User: An aromatic tyrosine, ringed by binder side chains, stands out on a strand of the target, coenzyme PQQ synthesis protein D (PqqD) from Micrococcaceae.

The target sequence is: MRKNTTRTVEAGDVFQPSPKITFNVDDDGVTVFDARGGTYWRGNATAADVMAAIEQNLQVGDVVDKISESYGVDPHRVRRDVHALIGELQQSGIIRRVSL

The starting 79-residue minibinder is: SGFEPHPITPEILAKVDKEKFEEALAEFEEFLNKNHPEASPDKREILRNIKISEVIYELAGEKESARLMAKLIEKKLAQ

Backbone model:
């Protein structure tokens, strides 16, 4: 079903950048360019960490663990923030869920 | 939200000298032909679209936006 691509983000999910997205991570954020519209998007350091992890094909649960370890923050709090951010990225068309 | 959009607005476009814009894009195509002859048509299309934005921002005086587009080009050329 078409709407299954917008279903709740789960720890076992793997996402990838959408095909026409180019992005770059720098010291304080991430820049995302979408060839379709000529708009670029600017994300903060957390968004950059999430995008870098997604490019490495990590499961969402592993993304949460990696970010929690990097910042020394409770994984449960990080999970809520990461899941919300991944949902936003998916809704914006920047990333897509991988069917395996 | 974790992301903020930065569109090319009509105000930005109004600042762009058309002749300088066309010259910059022609220069970029020549650069690709000389230094990256192996780049696929798809890669060249992606690079061209980013470069269009970079040149627009540069000519409009949007230095930070132009810098960010230049970094995307660098990353794409390294792939």
């Amino acid at each position: 079903m078409r709407k299954n691509t917008t279903r709740t983000v789960e720890a076992g999910d793997v996402f990838q950048p959408s095909p026409k997205i180019t992005f770059n991570v720098d010291d304080d954020g991430v820049t995302v360019f979408d060839a379709r519209g000529g708009t670029y998007w600017r994300g903060n350091a957390t968004a950059a960490d999430v995008m870098a992890a997604i490019e490495q094909n990590l499961q969402v649960g592993d993304v949460v663990d990696k970010i929690s370890e990097s910042y020394g923050v409770d994984p449960h709090r990080v999970r809520r923030d990461v899941h919300a951010l991944i949902g936003e990225l998916q809704q914006s068309g920047i990333i897509r869920r991988v069917s395996l | 939200s974790g992301f903020e959009p930065h569109p090319i607005t009509p105000e930005i476009l109004a600042k762009v000298d058309k002749e300088k814009f066309e010259e910059a894009l022609a220069e970029f195509e020549e650069f690709l032909n000389k230094n990256h002859p192996e780049a696929s048509p798809d890669k060249r299309e992606i690079l061209r679209n980013i470069k269009i934005s970079e040149v627009i921002y540069e000519l409009a005086g949007e230095k930070e936006s132009a810098r960010l587009m230049a970094k995307l080009i660098e990353k794409k050329l390294a792939q």

How do they fit together?

Model: That tyrosine is the target's Tyr40. The binder's first strand pairs with the target backbone at Tyr40 and Arg42, while its third and fourth helices cover a face that includes the target's Thr22, Phe33 and Tyr40. All structures and binding effects here come from computation, and none is a laboratory measurement.

User: The first trial makes G2P and N49Q. The binder's Gly2, in a loop, hydrogen-bonds through its backbone to the target's Glu88, and Asn49, in the third helix, grazes the target's Phe33 and Ala35. What happens?

Model: The pair is predicted to stabilize the complex and becomes the parent sequence, the best design so far. Pro2 rests against the target's Leu85 and forms a backbone hydrogen bond with its Asn44, while the binder's Ser1 takes over Glu88. Gln49 lies more fully against Phe33 and Ala35. A stiffer loop and a longer reach could each help.

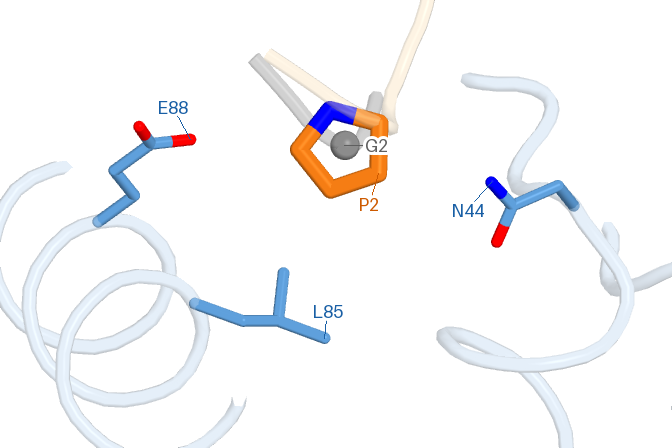
G2P beside the target's Asn44, Leu85 and Glu88, with the old side chain gray, the new one orange and target residues blue. Dashes in these pictures mark polar contacts in a single prediction; a bond that most other predictions lack is treated as absent in the text.

User: What about F3L with P5K, both in the binder's strand? Phe3 sits among the target's Val30, Val32, Trp41, Gly43, Ala47, Leu85 and Leu89, and Pro5 touches Trp41.

Model: These swaps are predicted to stabilize the complex further, and both join the parent sequence. Leu3 meets the target's Trp41, Leu85, Glu88 and Leu89, and Lys5 lies along Thr39 and Trp41. Leucine keeps the pocket's occupant hydrophobic, and removing proline may relax the strand, but their effects cannot be separated.

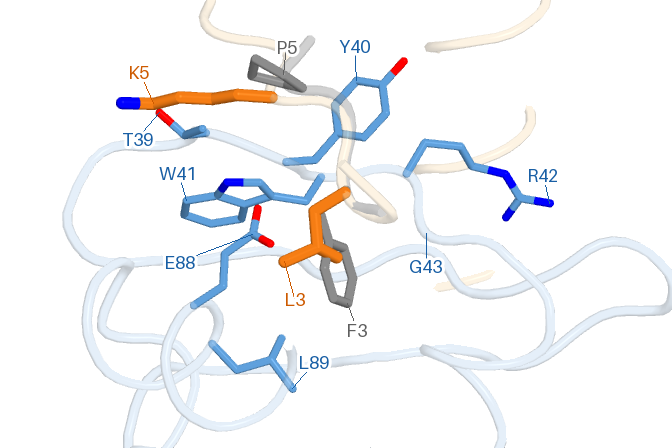
F3L and P5K with the target's Thr39 to Gly43, Glu88 and Leu89.

User: And E4D with K76L? The binder's Glu4 pairs backbone to backbone with the target's Arg42, and Lys76, in the fourth helix, touches the target's Thr22.

Model: Predicted stability is about the same, so the parent sequence stays. Asp4 keeps the backbone bond, which needs no particular side chain. Leu76 has no lasting target contact, suggesting that Lys76 contributes little.

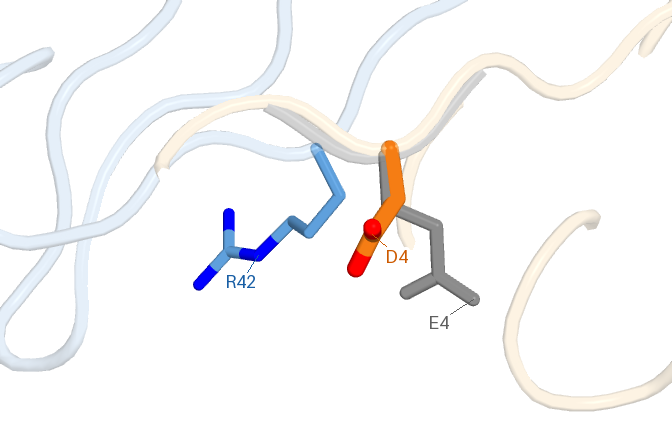
E4D next to the target's Arg42.

User: Next come P7A and L68V. The binder's Pro7, in a loop, brushes the target's Thr39, and Leu68, in the fourth helix, leans on Tyr40.

Model: The predictions show no real change, and neither swap is kept. Ala7 still brushes Thr39 and Val68 still reaches Tyr40. Although a few contacts lapse elsewhere, a smaller hydrophobic residue seems sufficient at 68.

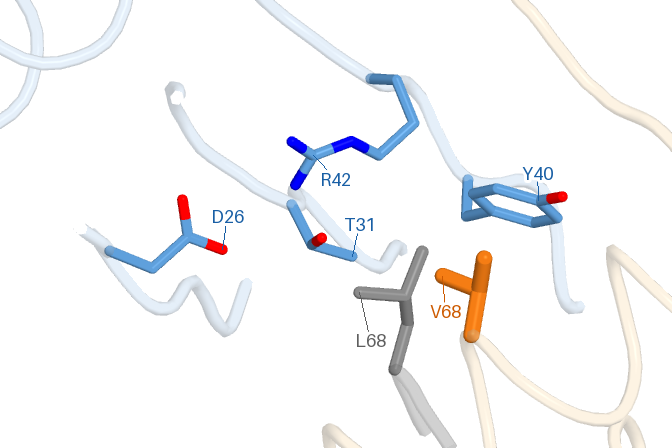
L68V with the target's Asp26, Thr31, Tyr40 and Arg42.

User: How do E4Q and Q49M fare? The binder's Glu4 has its backbone bond to the target's Arg42, and Gln49 covers Phe33 and Ala35.

Model: They are predicted to leave stability essentially unchanged and are set aside. Gln4 and Met49 reproduce the old contacts, so neither the charge at 4 nor the amide at 49 appears necessary.

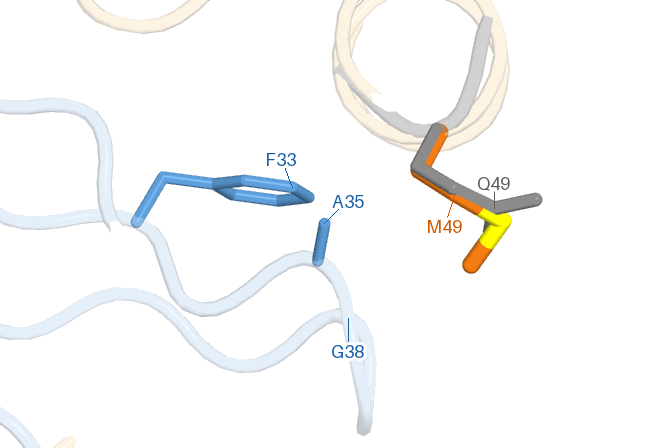
Q49M near the target's Phe33, Ala35 and Gly38.

User: Consider L3N and K75V. The binder's Leu3 nestles against the target's Trp41, Leu85, Glu88 and Leu89, while Lys75, in the fourth helix, hydrogen-bonds to the target's Phe23 backbone.

Model: This combination is predicted to destabilize the complex and is dropped. Asn3 touches the target's Trp41 and Gly43 but neither leucine, and the binder's Pro2 loses its bond to Asn44. Val75 touches the target's Asn24 instead of bonding to Phe23. A polar amide in a greasy pocket is the likelier cause, though both swaps could contribute.

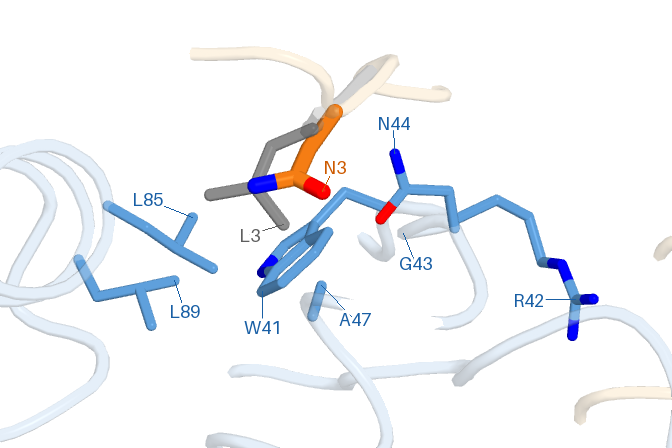
L3N with the target's Trp41 to Asn44, Ala47, Leu85 and Leu89.

User: What of P7L and Q49L? The binder's Pro7 only skims the target's Thr39, and Gln49 rests on Phe33 and Ala35.

Model: The complex is predicted to be about as stable as before, so the parent sequence stands. Leu7 makes fuller contact with Thr39 and Leu49 keeps the same partners, while the binder's Ser53 slips off Phe33. Added hydrophobicity here brings no evident benefit.

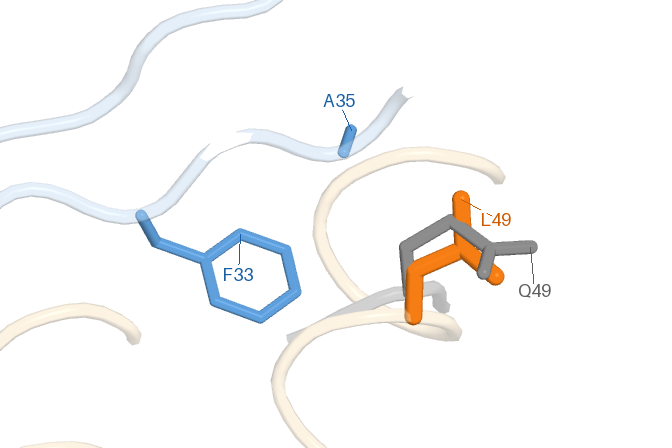
Q49L against the target's Phe33 and Ala35.

User: Now take Q49I and L72D. The binder's Gln49 contacts the target's Phe33 and Ala35, and Leu72, in the fourth helix, contacts Thr22, Phe23, Asn24, Thr31 and Phe33.

Model: Together they are predicted to destabilize the complex greatly and are discarded. Ile49 keeps its partners, but Asp72 only grazes Thr22, Asn24 and Phe33, and the binder's Ile50 leaves Thr22. Since position 49 tolerates other hydrophobic residues, the short, charged aspartate is the main suspect.

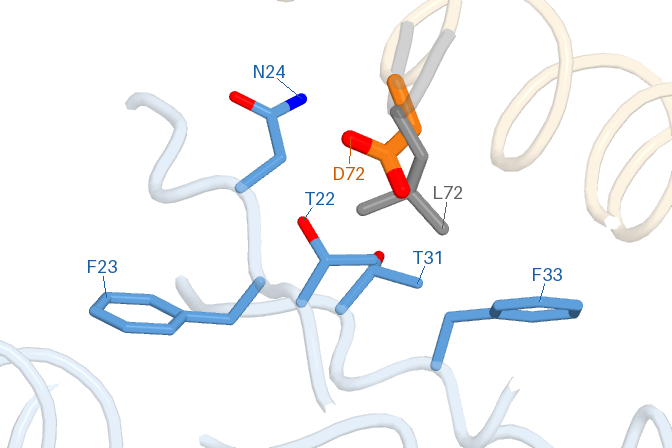
L72D with the target's Thr22, Phe23, Asn24, Thr31 and Phe33.

User: And E4R with L72A? The binder's Glu4 pairs with the target's Arg42 backbone, and Leu72 spans the patch from Thr22 to Phe33.

Model: Here too the pair is predicted to destabilize the complex sharply, and it is not kept. Arg4 retains the backbone bond, but Ala72 merely brushes the target's Asn24, and the binder's Ile50 again loses Thr22. Lost bulk at 72 probably matters even without a charge, although Arg4 might also repel Arg42.

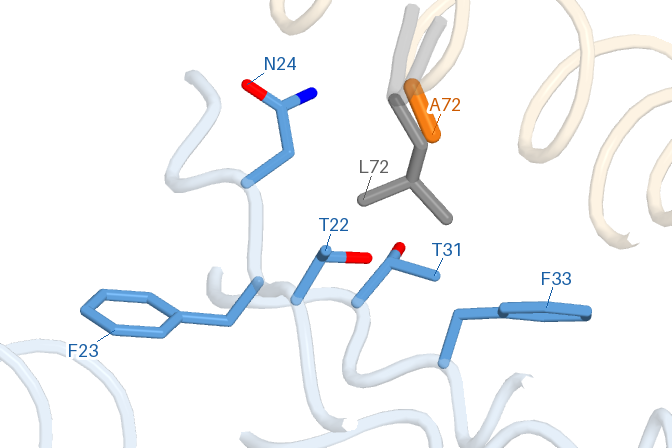
L72A beside the target's Thr22, Phe23, Asn24, Thr31 and Phe33.

User: What follows from D42E and L72E? The binder's Asp42, in the third helix, lightly touches the target's Lys20, and Leu72 covers that same patch.

Model: The swaps are predicted to destabilize the complex, though less severely, and the parent sequence remains. Glu42 has no persistent target contact. Glu72 touches the target's Asn24 and Thr31 and hydrogen-bonds to the Asn24 backbone, but misses Phe33. Its length may recover some of what aspartate and alanine lose.

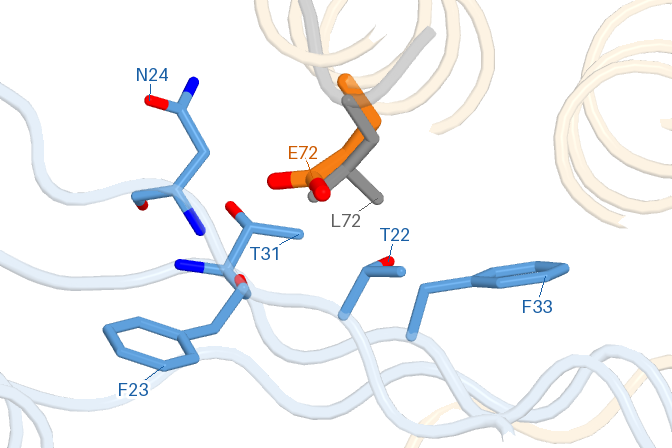
L72E among the target's Thr22, Phe23, Asn24, Thr31 and Phe33.

User: How about L3D and L68I? The binder's Leu3 occupies the pocket by the target's Trp41, Leu85 and Leu89, and Leu68 touches Tyr40.

Model: They are predicted to destabilize the complex heavily and go no further. Asp3 holds no stable contact, and the binder's Pro2 and Lys5 lose the target's Asn44 and Thr39, respectively. Ile68 keeps Tyr40 and adds Thr31. The likely problem is a carboxylate facing a hydrophobic pocket near the target's acidic Glu88.

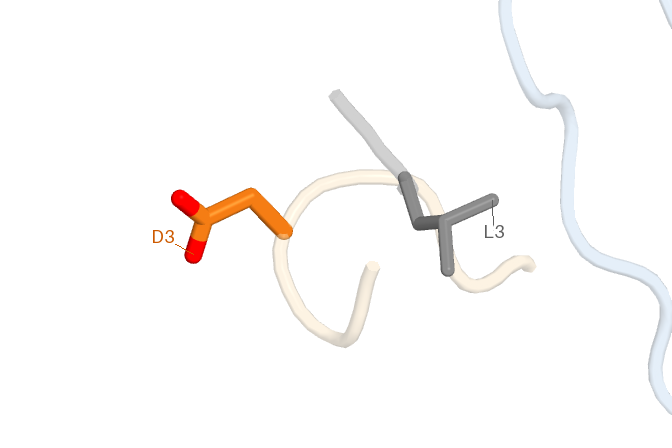
L3D, with the old binder laid onto the new pose and no target residue near enough to draw.

User: Then there are I8T and I50D. The binder's Ile8, in a loop, grazes the target's Gly38, and Ile50, in the third helix, sits against Thr22 and Phe33.

Model: This pair is predicted to destabilize the complex severely and is rejected. No reliable binding arrangement emerges, so new contacts cannot be described. Burying a charge against Phe33 is a plausible cause, but either swap could also disturb the binder's fold.

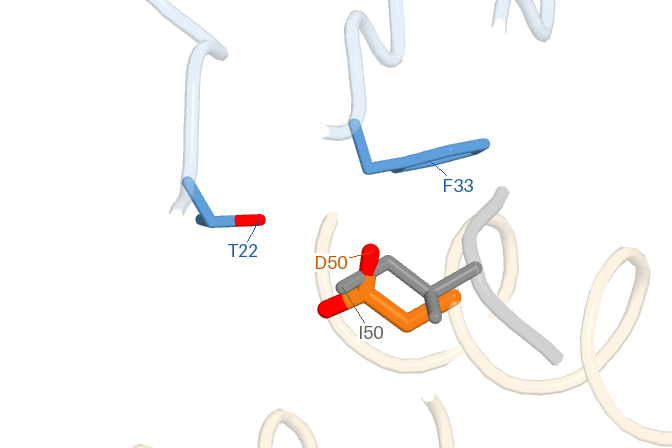
I50D with the target's Thr22 and Phe33.

User: What do P2S and I50W do? The binder's Pro2 bonds to the target's Asn44 backbone and touches Leu85, while Ile50 meets Thr22 and Phe33.

Model: Their predicted effect is to destabilize the complex by a wide margin, so neither is retained. Ser2 trades proline's contacts for a backbone bond to the target's Glu88. Trp50 hydrogen-bonds to Thr22 and touches Phe33, but the binder's Leu72 loses Thr22 and Phe23, and Leu3 loses Leu85. The large ring may crowd the helices while serine loosens the loop.

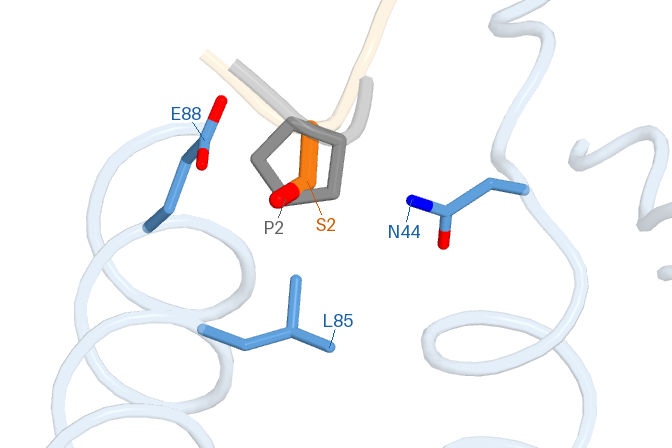
P2S near the target's Asn44, Leu85 and Glu88.

User: And S1H with M69K? The binder's Ser1 hydrogen-bonds to the target's Glu88, and Met69, in the fourth helix, bridges Phe33 and Tyr40.

Model: These are predicted to destabilize the complex, leaving the parent sequence in place. His1 only skims the target's Asn44. Lys69 keeps Tyr40 but loses Phe33, and the binder's Ser65 and Leu68 no longer nestle against Tyr40. A charge probably fits poorly between those rings, though the lost Glu88 bond may also count.

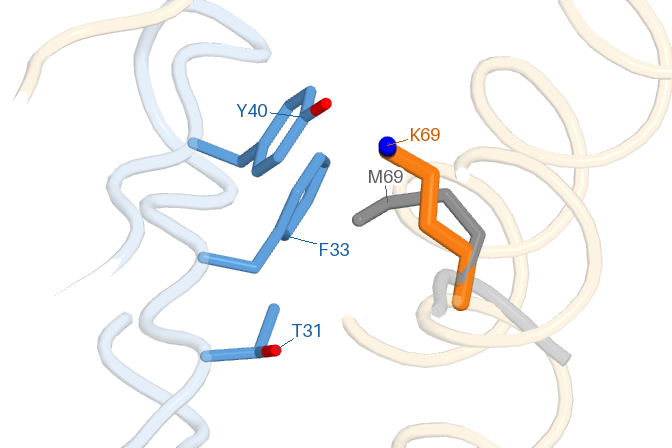
M69K with the target's Thr31, Phe33 and Tyr40.

User: What happens with Y57L and M69D? The binder's Tyr57, in the third helix, lies against the target's Tyr40, and Met69 touches both Phe33 and Tyr40.

Model: They are predicted to destabilize the complex drastically and are not adopted. The binder has no dependable modelled placement, so contacts cannot explain the result. As with lysine, charge at 69 is a reasonable suspect, but losing the ring at 57 may contribute.

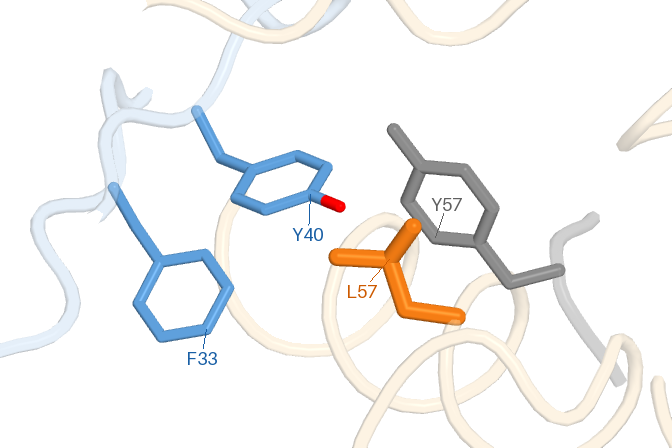
Y57L beside the target's Phe33 and Tyr40.

User: How about Y57F and K75L? The binder's Tyr57 touches the target's Tyr40, and Lys75 hydrogen-bonds to the Phe23 backbone.

Model: Predicted stability hardly moves, and the parent sequence is unchanged. Phe57 keeps Tyr40, and Leu75 rests on the target's Asn24. Both the hydroxyl and the lysine's hydrogen bond look dispensable, which points further toward L3N as the trouble when it accompanies K75V.

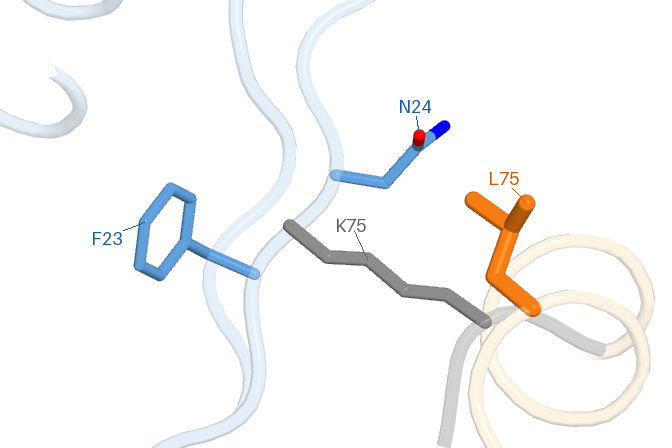
K75L next to the target's Phe23 and Asn24.

User: Which design is best overall?

Model: The one carrying G2P, F3L, P5K and N49Q. These swaps are predicted to stabilize the complex greatly relative to the start, and its interface is modelled with confidence.

Its sequence is: SPLEKHPITPEILAKVDKEKFEEALAEFEEFLNKNHPEASPDKREILRQIKISEVIYELAGEKESARLMAKLIEKKLAQ

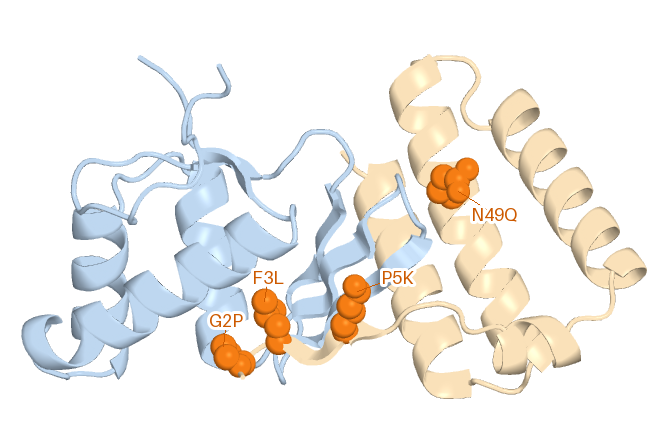
The whole final complex, with the target pale blue, the binder pale orange and side chains that differ from the start as orange spheres.

User: So what does this target want from a binder?

Model: The predictions favor a strand whose backbone at binder positions 4 and 6 pairs with the target's Arg42 and Tyr40. The preferred version has proline at 2, lysine at 5, and leucine at 3, in the hydrophobic pocket by the target's Trp41, Leu85 and Leu89.

On the helices, they favor medium-sized hydrophobic residues over the target's Thr22, Phe33 and Tyr40, namely the binder's Ile50, Met69 and Leu72. Against Tyr40, either tyrosine or phenylalanine serves at 57, and leucine or valine at 68. Binder positions 7, 49, 75 and 76 are more forgiving.

They disfavor polar residues at binder position 3, charges at 50, 69 or 72, a tiny side chain at 72, and possibly a very bulky one at 50. Because every trial combines swaps, these preferences for individual positions remain inferences.